# Nanobody mutations at a helical site on a Shinella DUF982 protein

The target is a DUF982 domain-containing protein from Shinella, and the sequence used may be one domain of it. The site is mainly helical, with neighboring loops that include the N-terminus. All structures and binding outcomes here come from computational prediction, not measurement.

Target sequence: MPTTHWNRKLGILLPGALRPRFIEDIGNAMYVLAELWPVTYGKAYQRALAFCARALEGRGSAVRARLAFIAAAREARVQIVS

Starting nanobody: EVQLVESGGGLVQPGGSLRLSCAASGYTRSSKLYGWYRQAPGKGREFVAAIGRGKVKYYADSVKGRFTISRDNSKNTVYLQMNSLRAEDTAVYYCAAFNLKRLSKYYWGQGTQVTVSS

This is the structural model for those sequences.
């Protein structure tokens, strides 16, 4: 069953943001990682991009993409708020 | 290196249809994932649809059932068929290509305006 939707949305507070951004689909997660992330390096960052891309291609797991995104947030010290 | 040019935007009444095209040139053979994003005035850019190498298609919940993404590899072109358009679909629509092998970069087009107004 291919899905890019997360059962629970994930809130993050990007550096400099006035309010949290809530993410519940992998397309928006990829946009956040590629365009809004505070860094462009790191093993967890690269894995999150790869897992999100594979899930969008139908070759991965939405659960693994979510976990990889959380790991990238920890690596970059991006606060998770939910 | 990769260039994306969108076309097909315009002014349409609610309930109407438009078909957007995104012509790709450059090193597009290595791009495995294409998508459409949109940005309404005063808002952030948001995901609309994506299509992968295996032609698996994904849509944001807000457009599911109304929009269809497709690609024609012989023409290096990605399409977005938009039906049952609503005022909330008014935005600049951007084509995007993702190439994870070359620095995990998005390549963006310049955008095409879609305006849904009665």
């Amino acid at each position: 069953m291919p899905t890019t939707h997360w059962n629970r949305k994930l809130g993050i507070l990007l550096p400099g943001a006035l309010r949290p951004r809530f993410i519940e689909d992998i397309g928006n997660a990829m946009y956040v990682l590629a365009e809004l992330w505070p860094v462009t390096y790191g093993k967890a960052y690269q894995r999150a991009l790869a897992f999100c891309a594979r899930a969008l291609e139908g070759r991965g797991s939405a659960v693994r993409a979510r976990l990889a995104f959380i790991a990238a947030a920890r690596e970059a010290r991006v606060q998770i708020v939910s | 290196e990769v260039q994306l040019v969108e076309s097909g935007g315009g002014l349409v009444q609610p309930g109407g249809s438009l078909r957007l095209s995104c012509a790709a040139s450059g090193y597009t053979r290595s791009s495995k994932l294409y998508g459409w994003y949109r940005q309404a005035p005063g808002k952030g850019r948001e995901f609309v649809a994506a299509i992968g190498r295996g032609k698996v298609k994904y849509y944001a919940d807000s457009v599911k059932g109304r929009f269809t993404i497709s690609r024609d590899n012989s023409k290096n072109t990605v399409y977005l068929q938009m039906n049952s358009l609503r005022a909330e679909d008014t935005a600049v629509y951007y084509c995007a290509a993702f190439n994870l092998k070359r620095l995990s970069k998005y390549y963006w087009g310049q955008g095409t305006q879609v305006t849904v107004s009665s």

Residues are numbered sequentially along each chain, not by an antibody scheme. Mutations are always in the binder, and each design is made from and compared with the best design so far.

## 1. Y58F+S104D

In the binder's CDR2, Tyr58 rests against target Thr3, Thr4, Leu56 and Gly58 and hydrogen bonds to the Ala55 backbone. Ser104 in CDR3 grazes target Leu49.

The variant is predicted to bind the target far worse and is discarded. It has no reliable pose. Removing the hydroxyl or placing a carboxylate near leucine could be responsible, but the two cannot be separated.

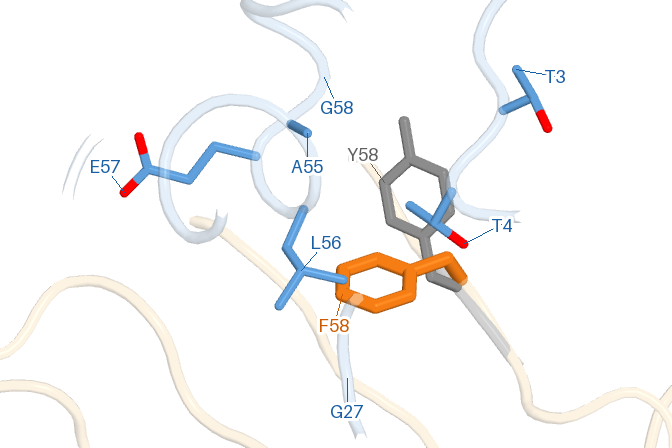
Y58F overlaid on the earlier design's pose near target Thr4, Ala55 and Leu56, with the old side chain gray, the new one orange and target residues blue. Only one of the repeated predictions is pictured each time, with dashes for its possible hydrogen bonds; some don't hold up in repeat predictions, and the text doesn't count them.

## 2. G52R+V56N

Both positions lie in CDR2. Gly52 lightly touches target Glu57, and Val56 lies against target Glu57 and Gly58.

The modelled complex binds far less tightly than the starting design, which is retained. No dependable pose emerges. Arginine may not fit the space left by glycine, and asparagine makes a nonpolar contact polar.

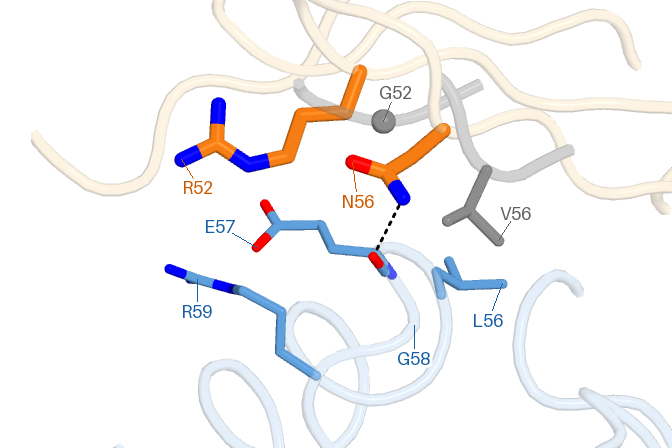
G52R and V56N with target Leu56, Glu57, Gly58 and Arg59.

## 3. G52R+R53A

Gly52 is again replaced beside target Glu57, now together with CDR2 Arg53, which sits near the like charge of target Arg59.

Predicted affinity goes down sharply, and the variant is dropped. Its placement is uncertain. Any relief of charge repulsion is evidently insufficient, and G52R, shared with design 2, is the likelier cause.

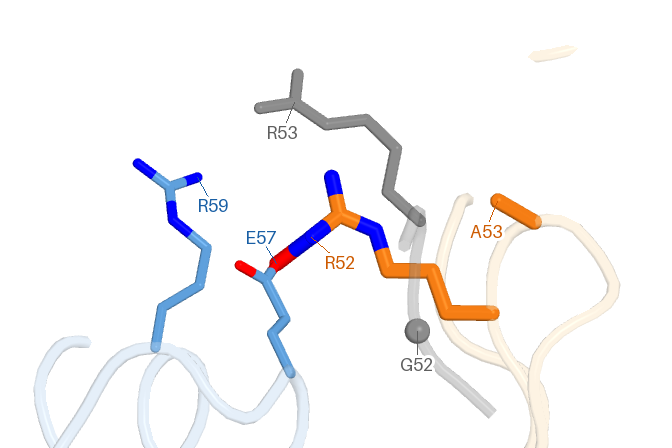
G52R and R53A with target Glu57 and Arg59.

## 4. V56A+L100M

Binder Val56 contacts target Glu57 and Gly58, while Leu100 in CDR3 contacts target Ala53.

For this variant, predicted affinity stays about level, so the starting design remains in place. Binder Ala56 only brushes target Leu56, Glu57 and Gly58, and Met100 keeps the Ala53 contact. Close packing by the valine appears dispensable.

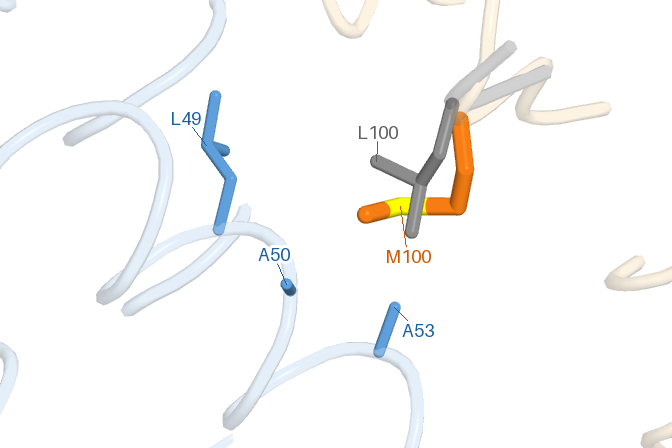
L100M with target Leu49, Ala50 and Ala53.

## 5. L33K+Y58R

Leu33 in CDR1 sits against target Met30, Ala53 and Leu56. Binder Tyr58 spans the target's N-terminal threonines and Leu56 and bonds to the Ala55 backbone.

The variant is expected to bind much worse and is set aside. The model finds no convincing pose. Both mutations bring positive charge to largely nonpolar surface, where shedding water is probably costly.

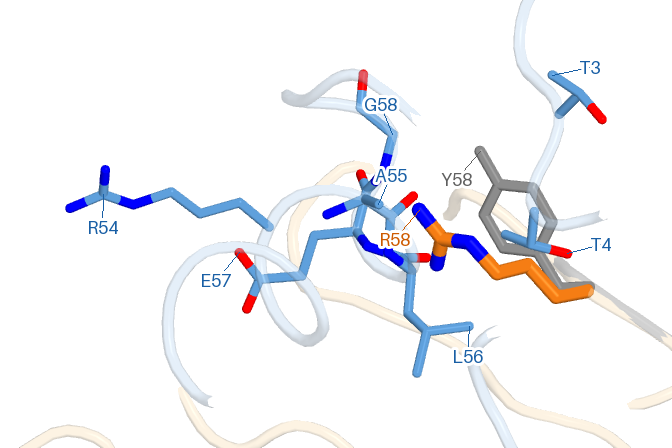
Y58R overlaid on the earlier design's pose near target Thr3, Thr4, Ala55 and Leu56.

## 6. K32R+Y106F

Lys32 in CDR1 skims target Glu57. Tyr106 in CDR3 covers target Met30, Tyr31 and Ala34 and hydrogen bonds to the Tyr31 backbone.

The complex is predicted to bind more tightly than the starting design, and this variant becomes the best design so far. Phe106 covers the same residues without the hydrogen bond, Arg32 lies near the like-charged target Arg59, and binder Leu100 leaves Ala53. These contacts do not readily explain the gain, although a plain ring may suit this nonpolar patch.

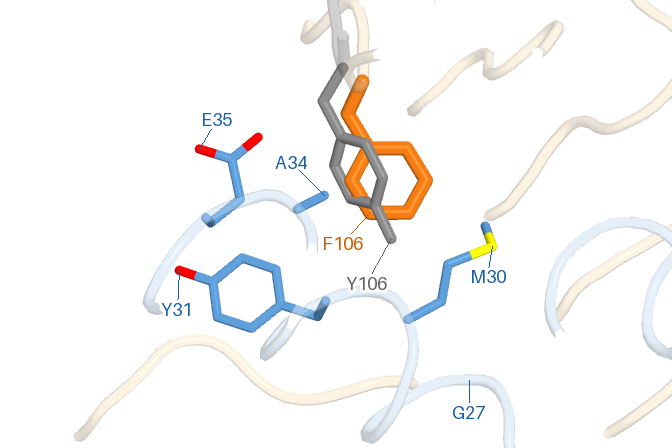
Y106F with target Met30, Tyr31, Ala34 and Glu35.

## 7. L33H+F106Y

Binder Leu33 now contacts target Met30 and Leu56, and Phe106 covers target Met30, Tyr31 and Ala34.

Predicted affinity goes down, and design 6 is kept. His33 touches target Leu56 and Glu57 but not Met30. Tyr106 retains the ring contacts, and its backbone hydrogen bonds to target Glu35. Added polarity at either position may be the cost.

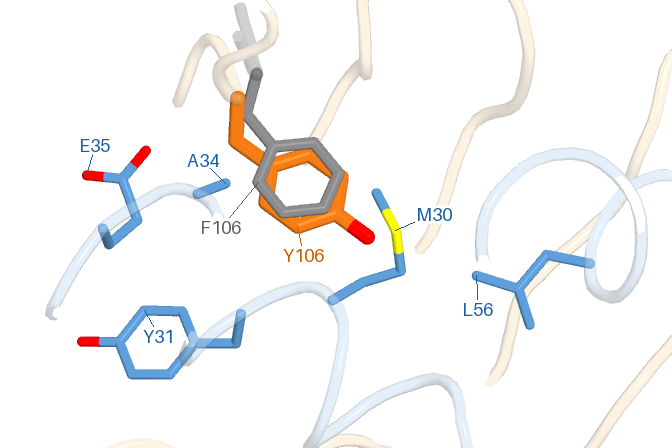
F106Y with target Met30, Tyr31, Ala34 and Glu35.

## 8. Y58F+F98M

Binder Tyr58 meets target Thr4 and Leu56 and bonds to the Ala55 backbone. Phe98 in CDR3 bridges target Met30 and Ala53.

For this variant, computed affinity falls, leaving design 6 ahead. Phe58 loses the hydrogen bond and adds target Glu57, while Met98 reaches only Met30. Neither loss is clearly the cause, since the mutations arrive together.

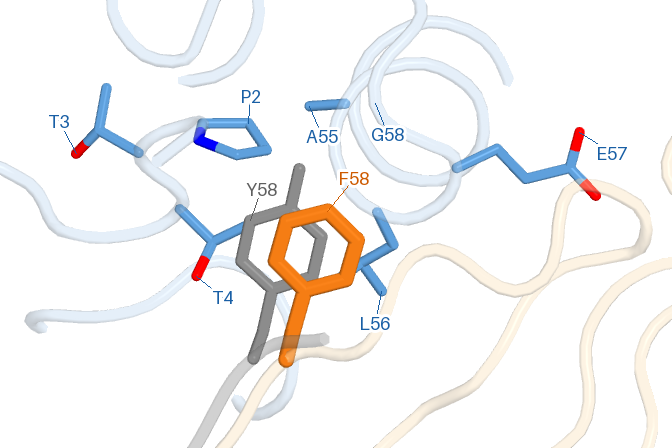
Y58F with target Thr4, Ala55, Leu56 and Glu57.

## 9. L33I+G52T

Binder Leu33 lies against target Met30 and Leu56, and Gly52 has slight contact with target Leu56 and Glu57.

The variant is predicted to bind worse and is not carried forward. Ile33 keeps only Leu56, and Thr52 remains at the margin. Binder Tyr58 gains a hydrogen bond to the target Leu56 backbone and Leu100 regains Ala53, without making up the deficit. A branched residue may disturb a loop shape that glycine permits.

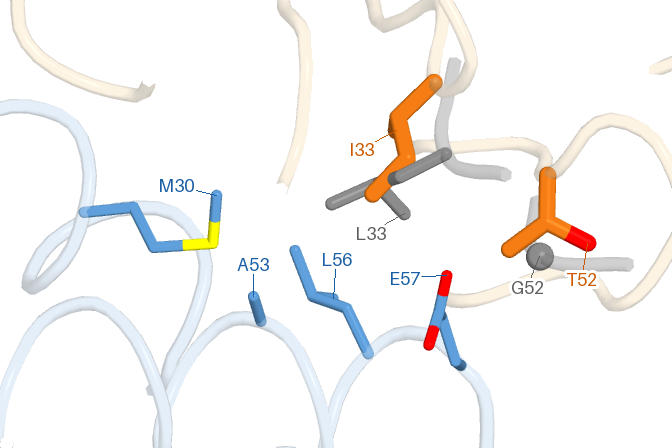
L33I and G52T with target Met30, Ala53, Leu56 and Glu57.

## 10. L33I+Y58M

Leu33, the binder's contact with target Met30 and Leu56, changes along with Tyr58, which touches target Thr4 and Leu56 and bonds to Ala55.

The modelled complex binds about as tightly as the best design so far, which is unchanged. Ile33 shifts to target Ala53, Leu56 and Glu57. Met58 keeps Thr4 and Leu56, suggesting that neither the ring nor its hydrogen bond is essential. The tolerance of L33I here points toward G52T as the liability in design 9.

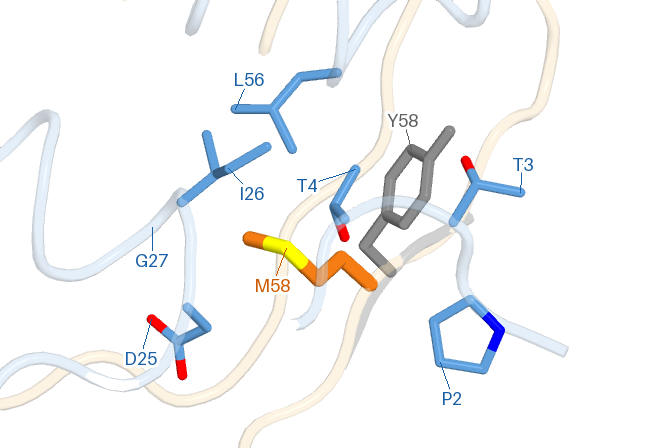
Y58M with target Thr3, Thr4, Gly27 and Leu56.

## 11. L33I+L100I

Binder Leu33 touches target Met30 and Leu56, whereas Leu100 has no persistent target contact.

Predicted affinity stays about the same, and design 6 stands. Ile33 again trades Met30 for Ala53 and Glu57, and Ile100 also reaches target Glu57. These swaps preserve size and hydrophobicity and seem to redistribute contact without improving it.

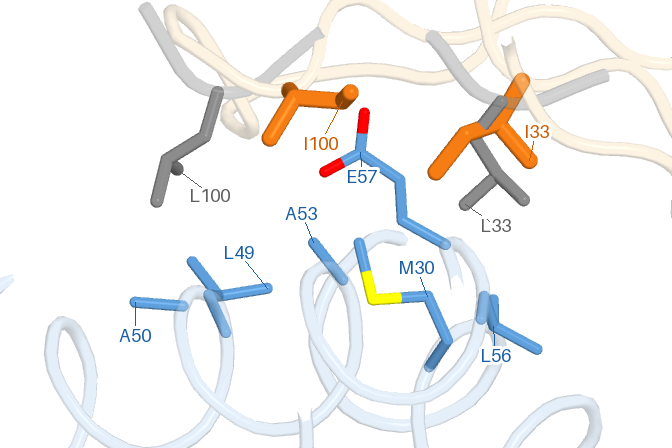
L33I and L100I with target Met30, Ala53, Leu56 and Glu57.

## 12. R32Y+F106N

Binder Arg32 sits close to target Arg59, and Phe106 lies across target Met30, Tyr31 and Ala34.

For this variant, expected affinity falls steeply, and both mutations are discarded. Tyr32 makes no lasting contact, and Asn106 only grazes target Ala34 and Glu35. Binder Leu33 also loses Met30. A small polar side chain probably leaves the patch around Met30 poorly covered.

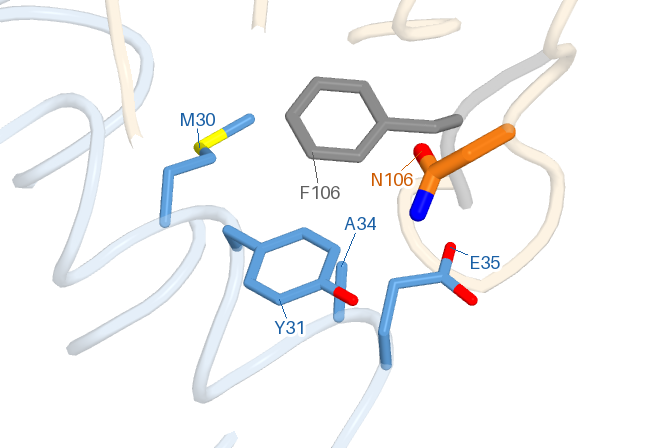
F106N with target Met30, Tyr31, Ala34 and Glu35.

## 13. L100E+F106P

Both mutations fall in CDR3, where Leu100 lacks a stable partner and Phe106 contacts target Met30, Tyr31 and Ala34.

The variant is predicted to bind far worse, so design 6 is retained. No pose can be assigned with confidence. Proline removes the aromatic surface and constrains the backbone, while glutamate may be repelled by target Glu57.

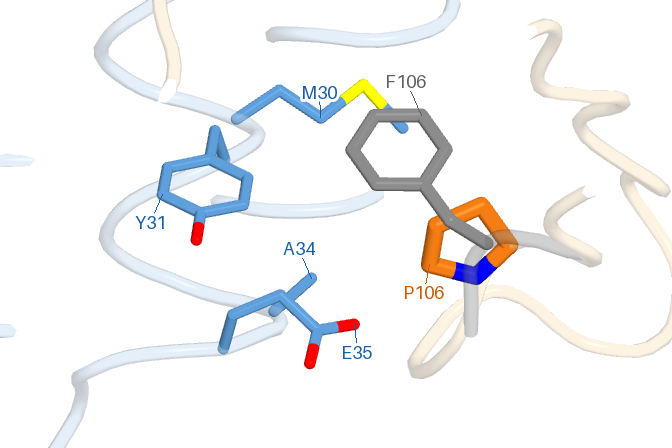
F106P with target Met30, Tyr31, Ala34 and Glu35.

## 14. S104A+F106W

Binder Ser104 makes glancing contact with target Leu49, and Phe106 rests on target Met30, Tyr31 and Ala34.

The computed complex binds far less tightly than the best design so far and is dropped. Ala104 sits more closely against Leu49, but Trp106 retains only Met30 and Ala34. The larger indole may fit poorly beside target Tyr31.

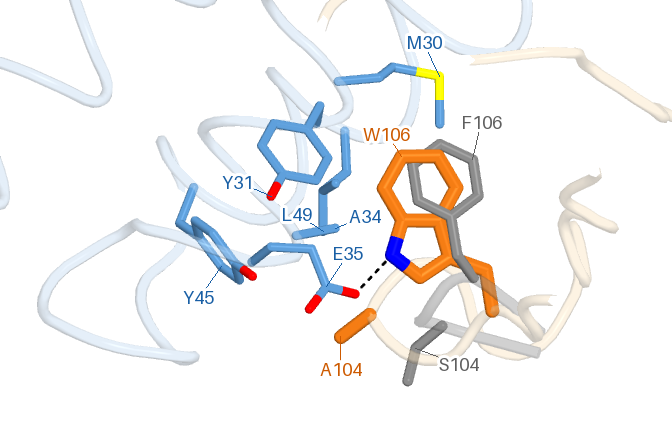
S104A and F106W with target Met30, Tyr31, Ala34 and Leu49.

## 15. L33I+F98I

Binder Leu33 and Phe98 share target Met30, with Leu33 also reaching target Leu56 and Phe98 reaching Ala53.

Predicted affinity is essentially unchanged, and design 6 remains the reference. Ile33 moves to Ala53 and Glu57, while Ile98 holds Met30. A ring at position 98 thus appears optional, perhaps because Ile33 takes over Ala53, which Met98 gives up in design 8.

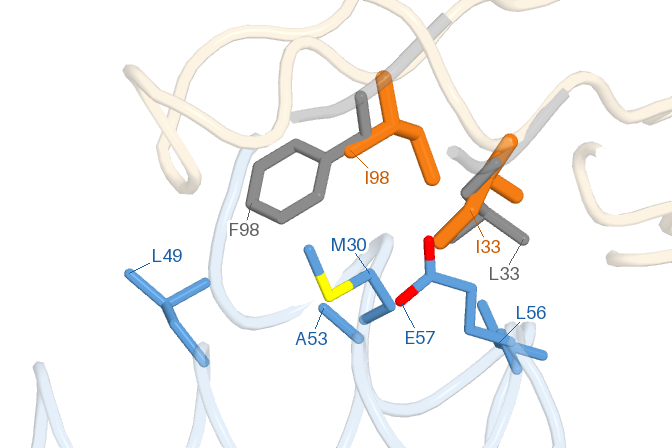
L33I and F98I with target Met30, Ala53, Leu56 and Glu57.

## 16. S104Y+F106W

Binder Ser104, at the edge of target Leu49, changes together with Phe106, which covers target Met30, Tyr31 and Ala34.

For this variant, modelled affinity falls, and design 6 is kept. Tyr104 brushes target Gln46 and Leu49, and Trp106 again misses Tyr31, consistent with a poor indole fit. The loss is smaller than in design 14, so tyrosine seems preferable to alanine at position 104 in this background, although the contacts do not show why.

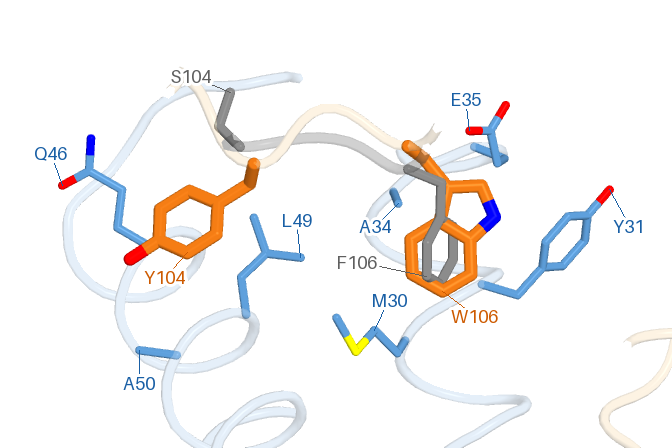
S104Y and F106W with target Met30, Tyr31, Gln46 and Leu49.

## 17. G54S+Y58V

In CDR2, Gly54 has no regular target contact. Tyr58 touches target Thr4 and Leu56 and bonds to the Ala55 backbone.

The variant is predicted to bind better and becomes the best design so far. Ser54 lightly touches target Glu57, and Val58 keeps Thr4 and Leu56 without the hydrogen bond. Framework Phe47 shifts its packing from target Asn28 to Leu56. The compact valine may let the binder settle closer around Leu56, although serine could also contribute.

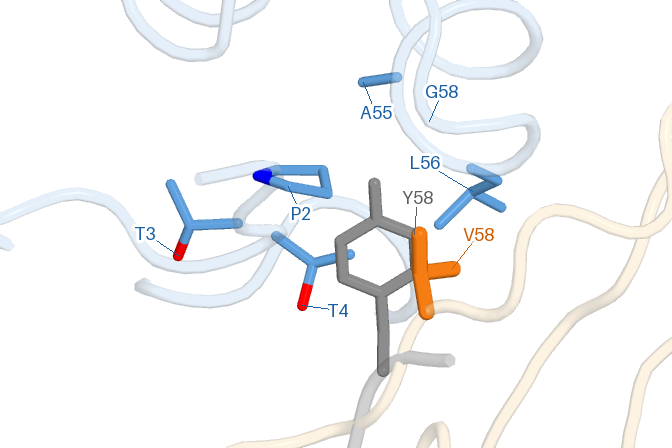
Y58V with target Thr3, Thr4, Ala55 and Leu56.

## 18. G52D+F98R

Binder Gly52 skims target Glu57, and Phe98 now contacts target Met30, Leu49 and Ala53.

The complex is predicted to bind far less tightly than design 17, which is retained. The pose is unresolved. Aspartate beside Glu57 risks repulsion, and arginine would bury a charge among nonpolar side chains, so either could account for the loss.

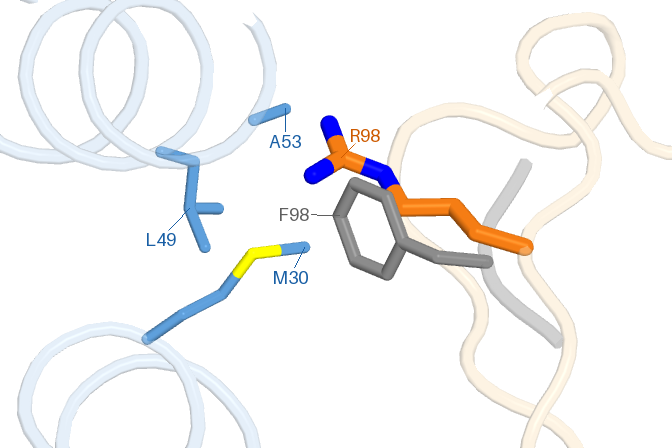
F98R overlaid on the earlier design's pose near target Met30, Leu49 and Ala53.

## Final design

The best design overall is design 17, which carries K32R+G54S+Y58V+Y106F. It is predicted to bind far better than the starting nanobody, with a confidently modelled interface.

Final sequence: EVQLVESGGGLVQPGGSLRLSCAASGYTRSSRLYGWYRQAPGKGREFVAAIGRSKVKVYADSVKGRFTISRDNSKNTVYLQMNSLRAEDTAVYYCAAFNLKRLSKFYWGQGTQVTVSS

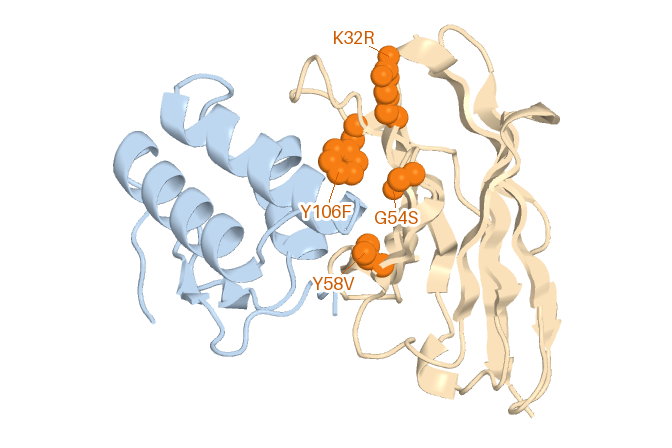
The final complex, with the target pale blue, the binder pale orange and side chains that differ from the start as orange spheres.

## What the target wants from a binder

The predictions favor nonpolar coverage of target Met30, Ala34, Leu49, Ala53 and Leu56, supplied mainly by binder positions 33, 58, 98 and 106. Leucine or isoleucine suits position 33, and phenylalanine or isoleucine suits 98. Position 58 does best with valine, alongside Ser54, and tolerates methionine. Position 106 does best with phenylalanine, alongside Arg32. Both gains give up a tyrosine hydrogen bond, suggesting that fit matters more than those bonds. At the periphery, binder Leu100 meets target Glu57 and Leu103 meets Ala50.

The framework carries the rest of the modelled interface and is never varied here. Binder Tyr37, Arg45 and Trp108 surround target Tyr31, and Phe47 lies against Gly27 and Leu56. Hydrogen bonds join binder Tyr37 to the target Gly27 backbone, the Phe47 backbone to Asn28, Asp61 to His5 and Trp108 to Glu35.

Because every mutation is tested in a pair, the cautions are inferences. The predictions favor keeping glycine at binder position 52, keeping charge away from positions 33, 58 and 98, and avoiding asparagine, proline or tryptophan at 106.